Q: A leucine on one strand of the target offers a binder both its side chain and its backbone. The target is the lipoate-binding H protein of the glycine cleavage system from Levilactobacillus, and the binder is a nanobody.

The target sequence is: MIDRLETSADALWLTPQAPGIVRLGFADNGRELVGPVKHLTWQTQTGRVNLGDPFLMVEGTKETIVLRFPLAGRIKQINPDLVAHPEWLDTHNDARDWMVDLDDE

The starting nanobody is: QVQLVESGGGLVQAEGSLRLSCLVSGDTSDVVLMGWYRQAPGKQREFVARISWSGSIKYADSVRGRFTISKDNSKKTLYLQMGSLQPEDTAVYYCRLEGRESYWGQGTQVTVSS

Predicted structure:
């Protein structure tokens, strides 16, 4: 299990979605690290969060990583389908491999 | 295409100061985080400081109170003002932009002599 902030940051992509809203998703560095994804466990799904708070444990065939918020904010929504479809993180489809929308107040 | 060029590193005595600059070129419209990382010989690269697109700032505990991150949008430059430097701050310092893609500069050497 890998649980370091820089490794988590390398595993994420970030995109603006709306004024003040940032979407976090799974980057290729994360895919390469964990291999095919088998299981996901949400650590934090709602509320205000700080830099470094954990939000998702990703278990792959090669490795397990704990993903941590790269900035502070309030969780606007999570991708509700990811637990039932962990293999979506293996895709390069932004409609499927997004994880959290964060209001970065 | 985004490119990052760091400058301002060098040799400085303990308790001294340096200011690092990171000149940014290219399209940065999708950038969310801008920051500094460092890597000492034989160690993993570590977080130093970051500023978000909303202006939120965070420092590593080891540099809080001594380092200041800032940006100048008109000059497309990210700065790291380093004060009260100690030998353990010796490292290659890297500028990083994070968004849809992640970008690294080539690094600038900072050496703090006792």
């Amino acid at each position: 299990m890998i649980d370091r902030l820089e490794t988590s940051a390398d595993a994420l992509w970030l995109t603006p979605q709306a004024p003040g809203i940032v979407r976090l998703g799974f980057a290729d560095n994360g895919r390469e690290l964990v291999g095919p994804v088998k299981h996901l466990t949400w650590q934090t799904q709602t509320g205000r969060v700080n830099l470094g708070d954990p939000f998702l444990m990703v278990e792959g065939t090669k490795e397990t990583i704990v993903l941590r918020f790269p900035l502070a904010g309030r969780i606007k929504q999570i991708n509700p389908d990811l637990v039932a479809h962990p293999e979506w993180l293996d895709t390069h489809n932004d409609a499927r491999d997004w994880m959290v929308d964060l209001d970065d107040e | 295409q985004v490119q990052l060029v760091e400058s301002g590193g060098g040799l400085v005595q303990a308790e001294g100061s340096l200011r690092l600059s990171c000149l940014v070129s290219g399209d940065t419209s999708d950038v969310v985080l801008m920051g500094w990382y460092r890597q000492a010989p034989g160690k993993q690269r570590e977080f130093v400081a970051r500023i978000s697109w909303s202006g939120s700032i965070k420092y590593a505990d080891s540099v809080r109170g001594r380092f200041t991150i800032s940006k100048d949008n008109s000059k497309k430059t990210l700065y790291l003002q380093m004060g009260s430097l100690q030998p353990e701050d010796t490292a290659v310092y890297y500028c990083r932009l994070e968004g849809r893609e992640s970008y690294w500069g080539q690094g600038t050497q900072v050496t703090v002599s006792s």

How do they meet?

A: Every structure and binding effect described here is computed, and none is measured. Numbering runs sequentially along each chain, without an antibody scheme.

That leucine is target L14. The nanobody's V32 and L33, in CDR1, rest against it, while G99 and R100, in CDR3, hydrogen-bond to it backbone to backbone. In CDR2, W53 lies over target P16, G20 and V22, and R50 meets target L71. Salt bridges join binder R45, R96 and R100 to target E6, D10 and D94, respectively. This design is the initial reference, and any variant that outranks the reference replaces it.

Q: What does S54T do in CDR2?

A: It ranks higher and becomes the reference. Serine only grazes target D104, a loop residue, whereas threonine hydrogen-bonds to it and rests against it. Threonine keeps the hydroxyl and adds a methyl group, which may hold that hydroxyl toward the carboxylate.

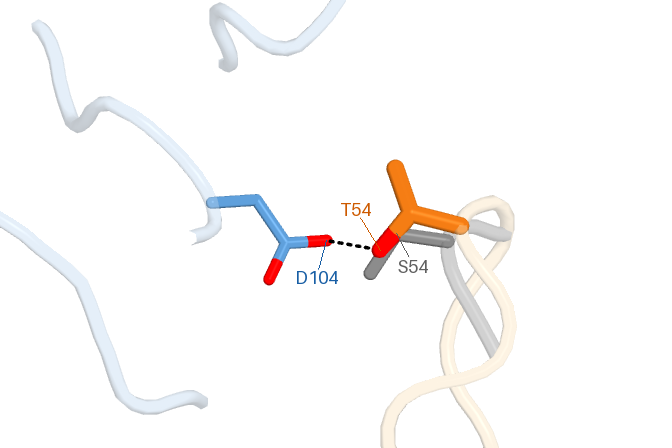
S54T is shown with target D104, with the old side chain in gray, the new one in orange and the target in blue. Only one of the repeated predictions is pictured each time, with dashes for its possible hydrogen bonds; some don't hold up in repeat predictions, and the text doesn't count them.

Q: And E98D, in CDR3?

A: The predicted effect is positive, so the mutation is kept. Glutamate brushes target A9, while the shorter aspartate has no steady partner on the target. Nearby, binder R96 gains a hydrogen bond to the backbone of A9. The benefit may be indirect, with a shorter side chain of the same charge letting its neighbour settle.

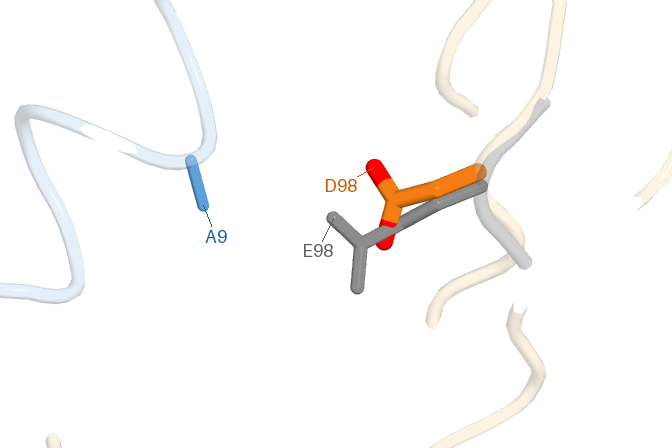
E98D is shown with target A9.

Q: How does S56N fare in CDR2?

A: This variant is predicted to bind more tightly and takes over as the reference. Serine makes glancing contact with target D104, and asparagine extends that to E105. An amide is a reasonable neighbour for acidic residues, but such faint contacts do not explain the gain.

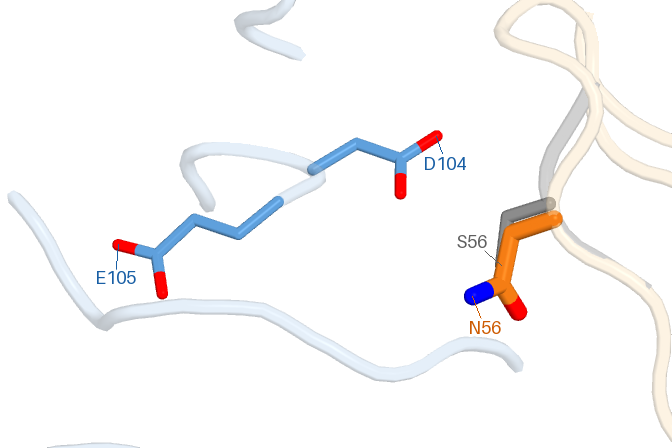
S56N is shown with target D104 and E105.

Q: What about D30I, in CDR1?

A: It ranks lower, so D30 stays. Aspartate lightly touches target L14 and P16, and isoleucine makes no lasting contact. The binder's framework contacts also shift: Y37 leaves target E6 and F47 loses its backbone hydrogen bond to it, while R45 gains a salt bridge to E6 and F47 meets target L51. A branched hydrophobic residue with nothing to lean on may disturb how the nanobody sits.

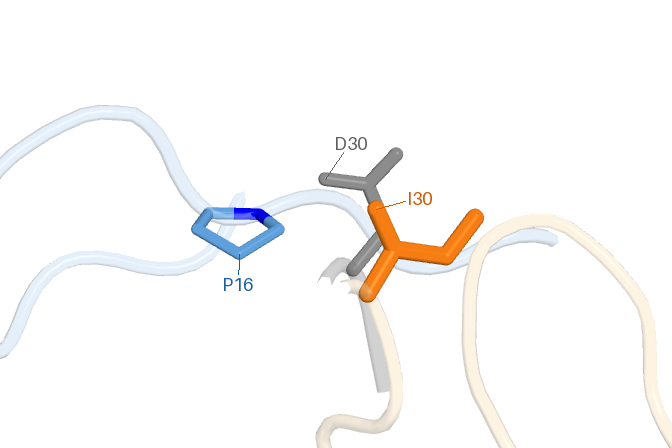
D30I is shown with target P16.

Q: What happens with W53Y, in CDR2?

A: The variant is predicted to bind more weakly and is set aside. In the reference, tryptophan covers target P16, G20 and I21 and hydrogen-bonds to D104. Tyrosine gives up all of these for contact with target V22. Binder N56 gains a hydrogen bond to the backbone of D104, apparently too little to compensate. Both residues are aromatic, yet they occupy this surface differently.

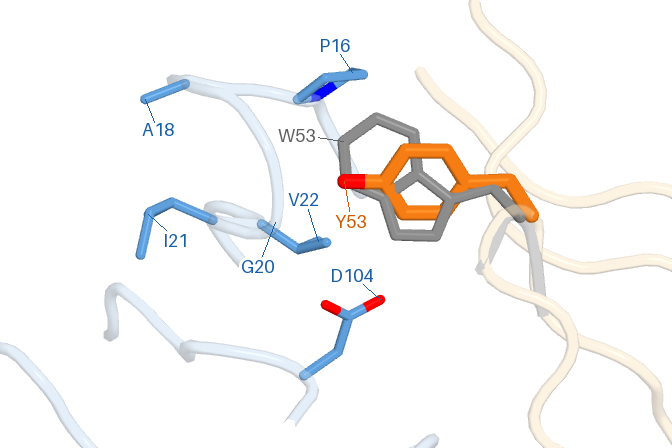
W53Y is shown with target P16, A18, G20, I21, V22 and D104.

Q: And R50F, also in CDR2?

A: It ranks far higher and is carried forward. Arginine lies against target L51 and L71 and hydrogen-bonds to the backbone of P70. Phenylalanine loses that bond but keeps both leucines. The likely reason for the gain is that a nonpolar ring suits a leucine patch much better than a charged group, which is costly to remove from water.

Other changes may contribute. Binder F47 now nestles against target E6 and L51, and N56 bonds to the backbone of target D104, although S52 loses its hydrogen bond to that residue.

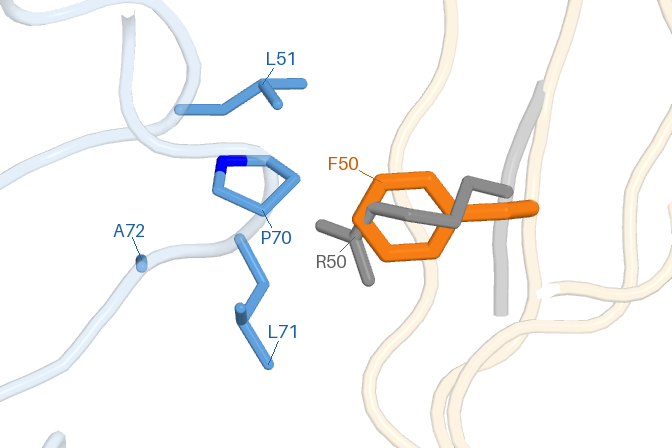
R50F is shown with target L51, P70, L71 and A72.

Q: What does G99P do in CDR3?

A: It is predicted to be very harmful, and the reference keeps glycine. The backbone hydrogen bond to target L14 disappears, leaving only a light touch. Proline has no amide hydrogen and restricts backbone shape, either of which could spoil pairing with a strand. The losses spread, as binder F47, W53 and R100 lose packing against target E6, I21 and T15, respectively.

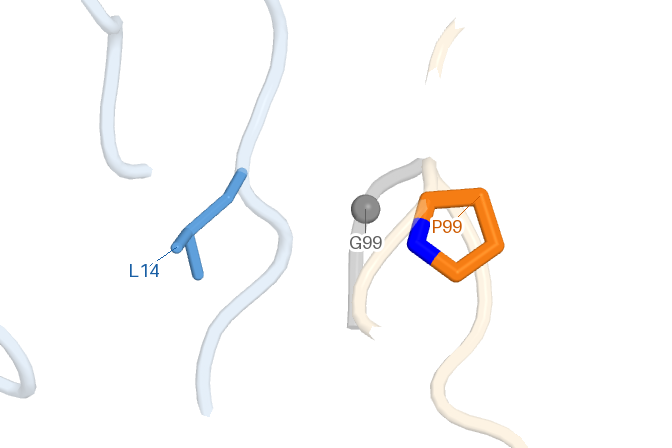
G99P is shown with target L14.

Q: How about R100L, next door?

A: That variant ranks far lower and is dropped. Leucine preserves the backbone bond to target L14 and the contact with T15, but loses arginine's salt bridge to D94 and hydrogen bond to H92. This suggests that the polar end of the side chain matters. Binder F47 also loses its hold on target L5 and E6, so the cost may not all be local.

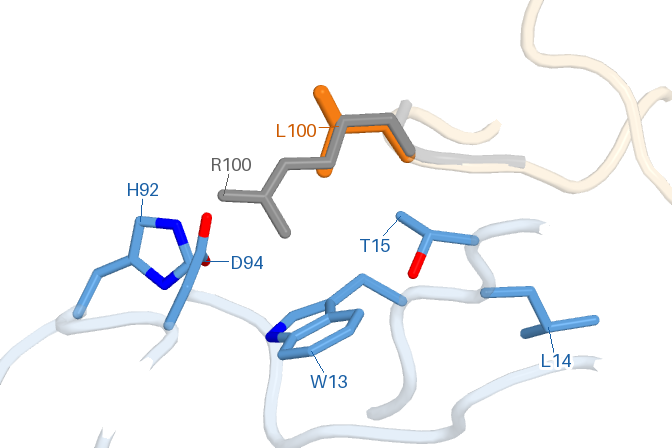
R100L is shown with target W13, L14, T15, H92 and D94.

Q: What is the result for G99S?

A: Serine is predicted to be harmless, but it brings no advantage, so G99 remains. The backbone bond to target L14 survives, and binder V32 gains contact with target T15. There seems to be room for a small side chain that leaves the backbone pairing intact.

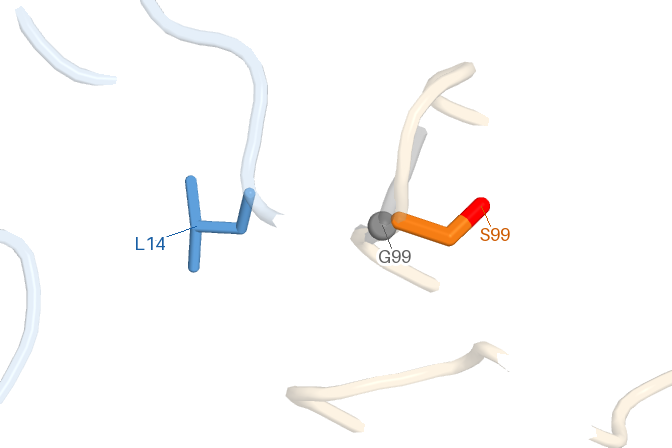
G99S is shown with target L14.

Q: And G99W?

A: The predicted effect is strongly negative, and the mutation is not kept. Where glycine pairs with target L14, the tryptophan variant cannot be placed reliably on the target, so its contacts are unknown. The large ring may not fit so close to the strand, but that is only an inference.

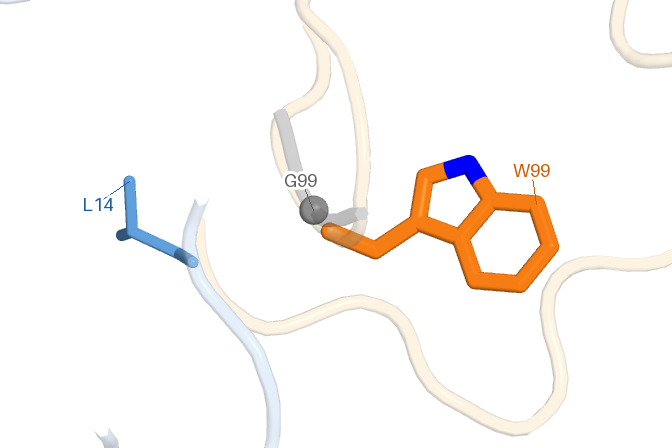
G99W is shown with target L14.

Q: What does K58D do in CDR2?

A: It is predicted to be helpful and joins the reference. Lysine and aspartate both lie against target L51, and the visible difference is that binder S52 regains its hydrogen bond to target D104. The shorter, oppositely charged side chain may let CDR2 settle differently. No salt bridge at position 58 accounts for the result.

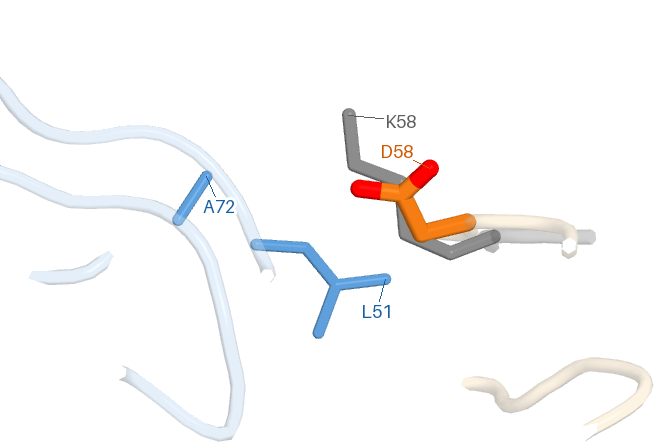
K58D is shown with target L51 and A72.

Q: How does F50Y compare?

A: It ranks about level with the reference, which retains F50. Tyrosine keeps the contacts with target L51 and L71 and adds a hydrogen bond to the backbone of A72. The ring probably does the useful work in both, while the new bond may only repay the cost of taking a hydroxyl out of water.

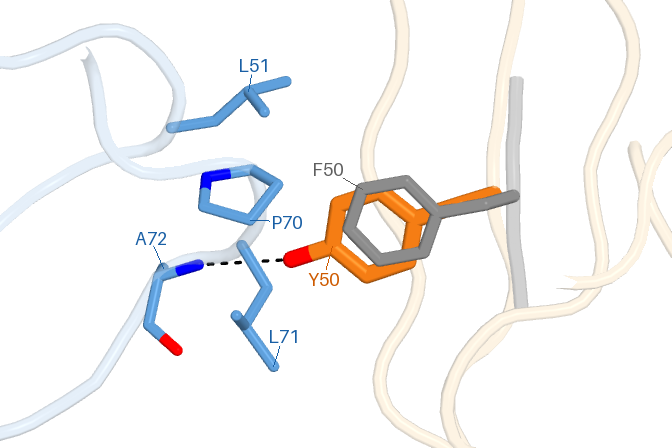
F50Y is shown with target L51, P70, L71 and A72.

Q: What about R100H?

A: The predicted effect is neutral, so R100 stays. In the current reference, arginine lies along target W13 and T15, bonds to the L14 backbone and forms a salt bridge with D94. Histidine keeps W13 and L14, loses T15, and meets D94 through close contact and a hydrogen bond. Set beside the leucine variant, this suggests that a polar link to D94 is enough, even without a salt bridge.

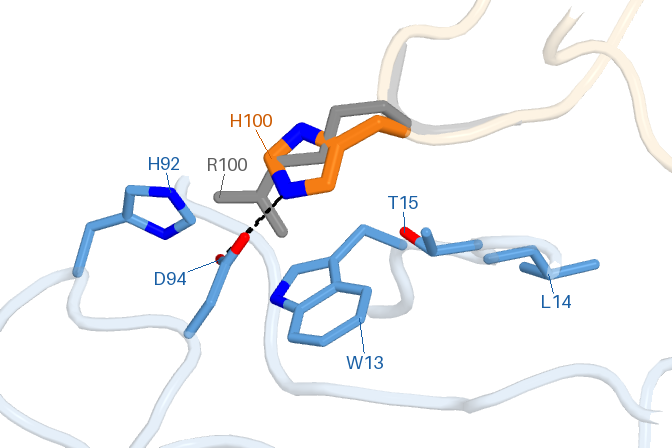
R100H is shown with target W13, L14, T15, H92 and D94.

Q: And R100K?

A: It is predicted to bind about as tightly, and the reference is unchanged. Lysine reproduces arginine's contacts with target W13, L14 and T15, along with the salt bridge to D94. A long chain ending in a positive charge appears to serve equally well in either form.

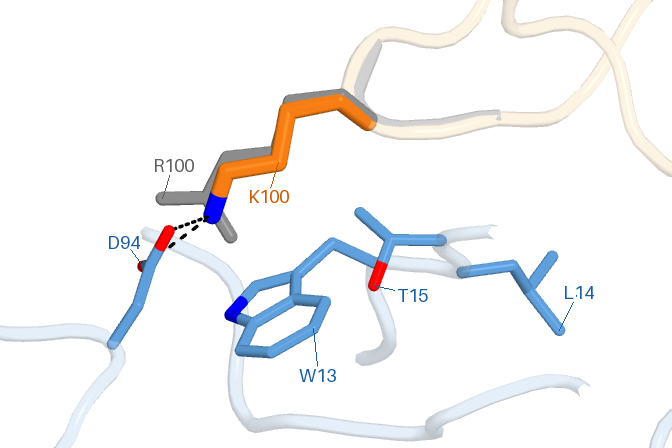
R100K is shown with target W13, L14, T15 and D94.

Q: What happens with D30A, in CDR1?

A: The ranking hardly moves, and D30 is retained. Aspartate skims target L14 and P16, and alanine skims only P16. The charge therefore seems dispensable, so the isoleucine penalty more plausibly comes from bulk or branching than from removal of the acid.

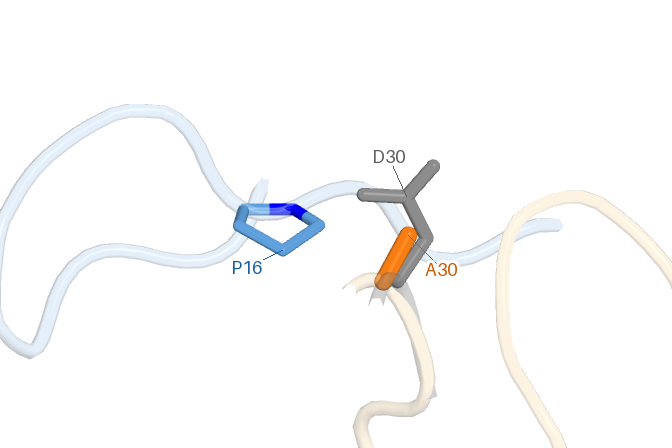
D30A is shown with target P16.

Q: How does W53R fare in CDR2?

A: It ranks about the same, so W53 stays. Arginine keeps the contact with target P16 but loses G20, I21 and the hydrogen bond to D104, while binder V32 picks up target T15. Those losses alone thus seem unlikely to explain the tyrosine result. Tryptophan and arginine both reach P16 and tyrosine does not, which may be the difference, though the contacts do not settle it.

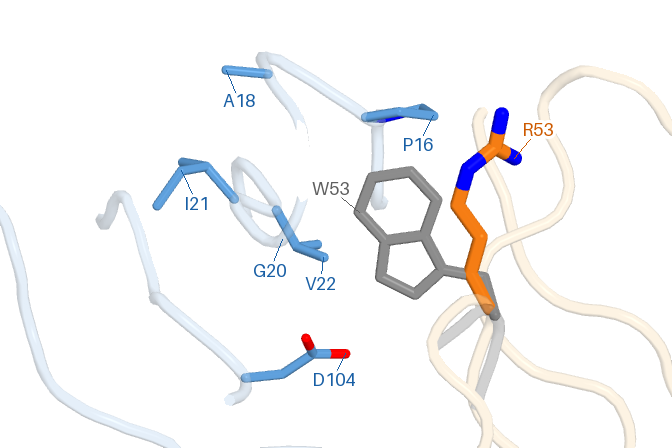
W53R is shown with target P16, A18, G20, I21, V22 and D104.

Q: Which design ranks highest overall?

A: The one carrying S54T, E98D, S56N, R50F and K58D. It ranks far higher than the start, and its interface is predicted with confidence.

Its sequence is: QVQLVESGGGLVQAEGSLRLSCLVSGDTSDVVLMGWYRQAPGKQREFVAFISWTGNIDYADSVRGRFTISKDNSKKTLYLQMGSLQPEDTAVYYCRLDGRESYWGQGTQVTVSS

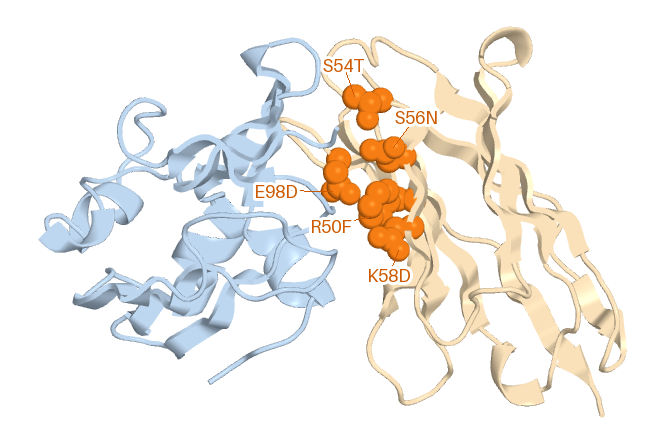
The whole final complex is shown with the target in pale blue, the binder in pale orange and the side chains that differ from the start as orange spheres.

Q: So what does this target want from a binder?

A: The predictions favor nonpolar cover for its leucines, backbone pairing with its strand and polar partners for its acidic residues. The largest single gain comes from an aromatic ring at binder position 50, against target L51 and L71, and either phenylalanine or tyrosine serves. Binder positions 99 and 100 pair with the backbone of target L14. The first does best small, as glycine or serine, and the second with a side chain that engages target D94, such as arginine, lysine or histidine.

Around target D104, the predictions favor threonine at binder position 54 and asparagine at 56, with tryptophan or arginine at 53 reaching target P16. Aspartate is preferred at 58 and 98, possibly for its effects on neighbours. Binder V32 and L33 cover target L14, R96 pairs with target D10, and framework residues Y37, Q44, R45 and F47 hold the target from R4 to E6, though no variant tests these positions.

The changes to avoid are proline or tryptophan at 99, leucine at 100, tyrosine at 53, isoleucine at 30 and a return to arginine at 50.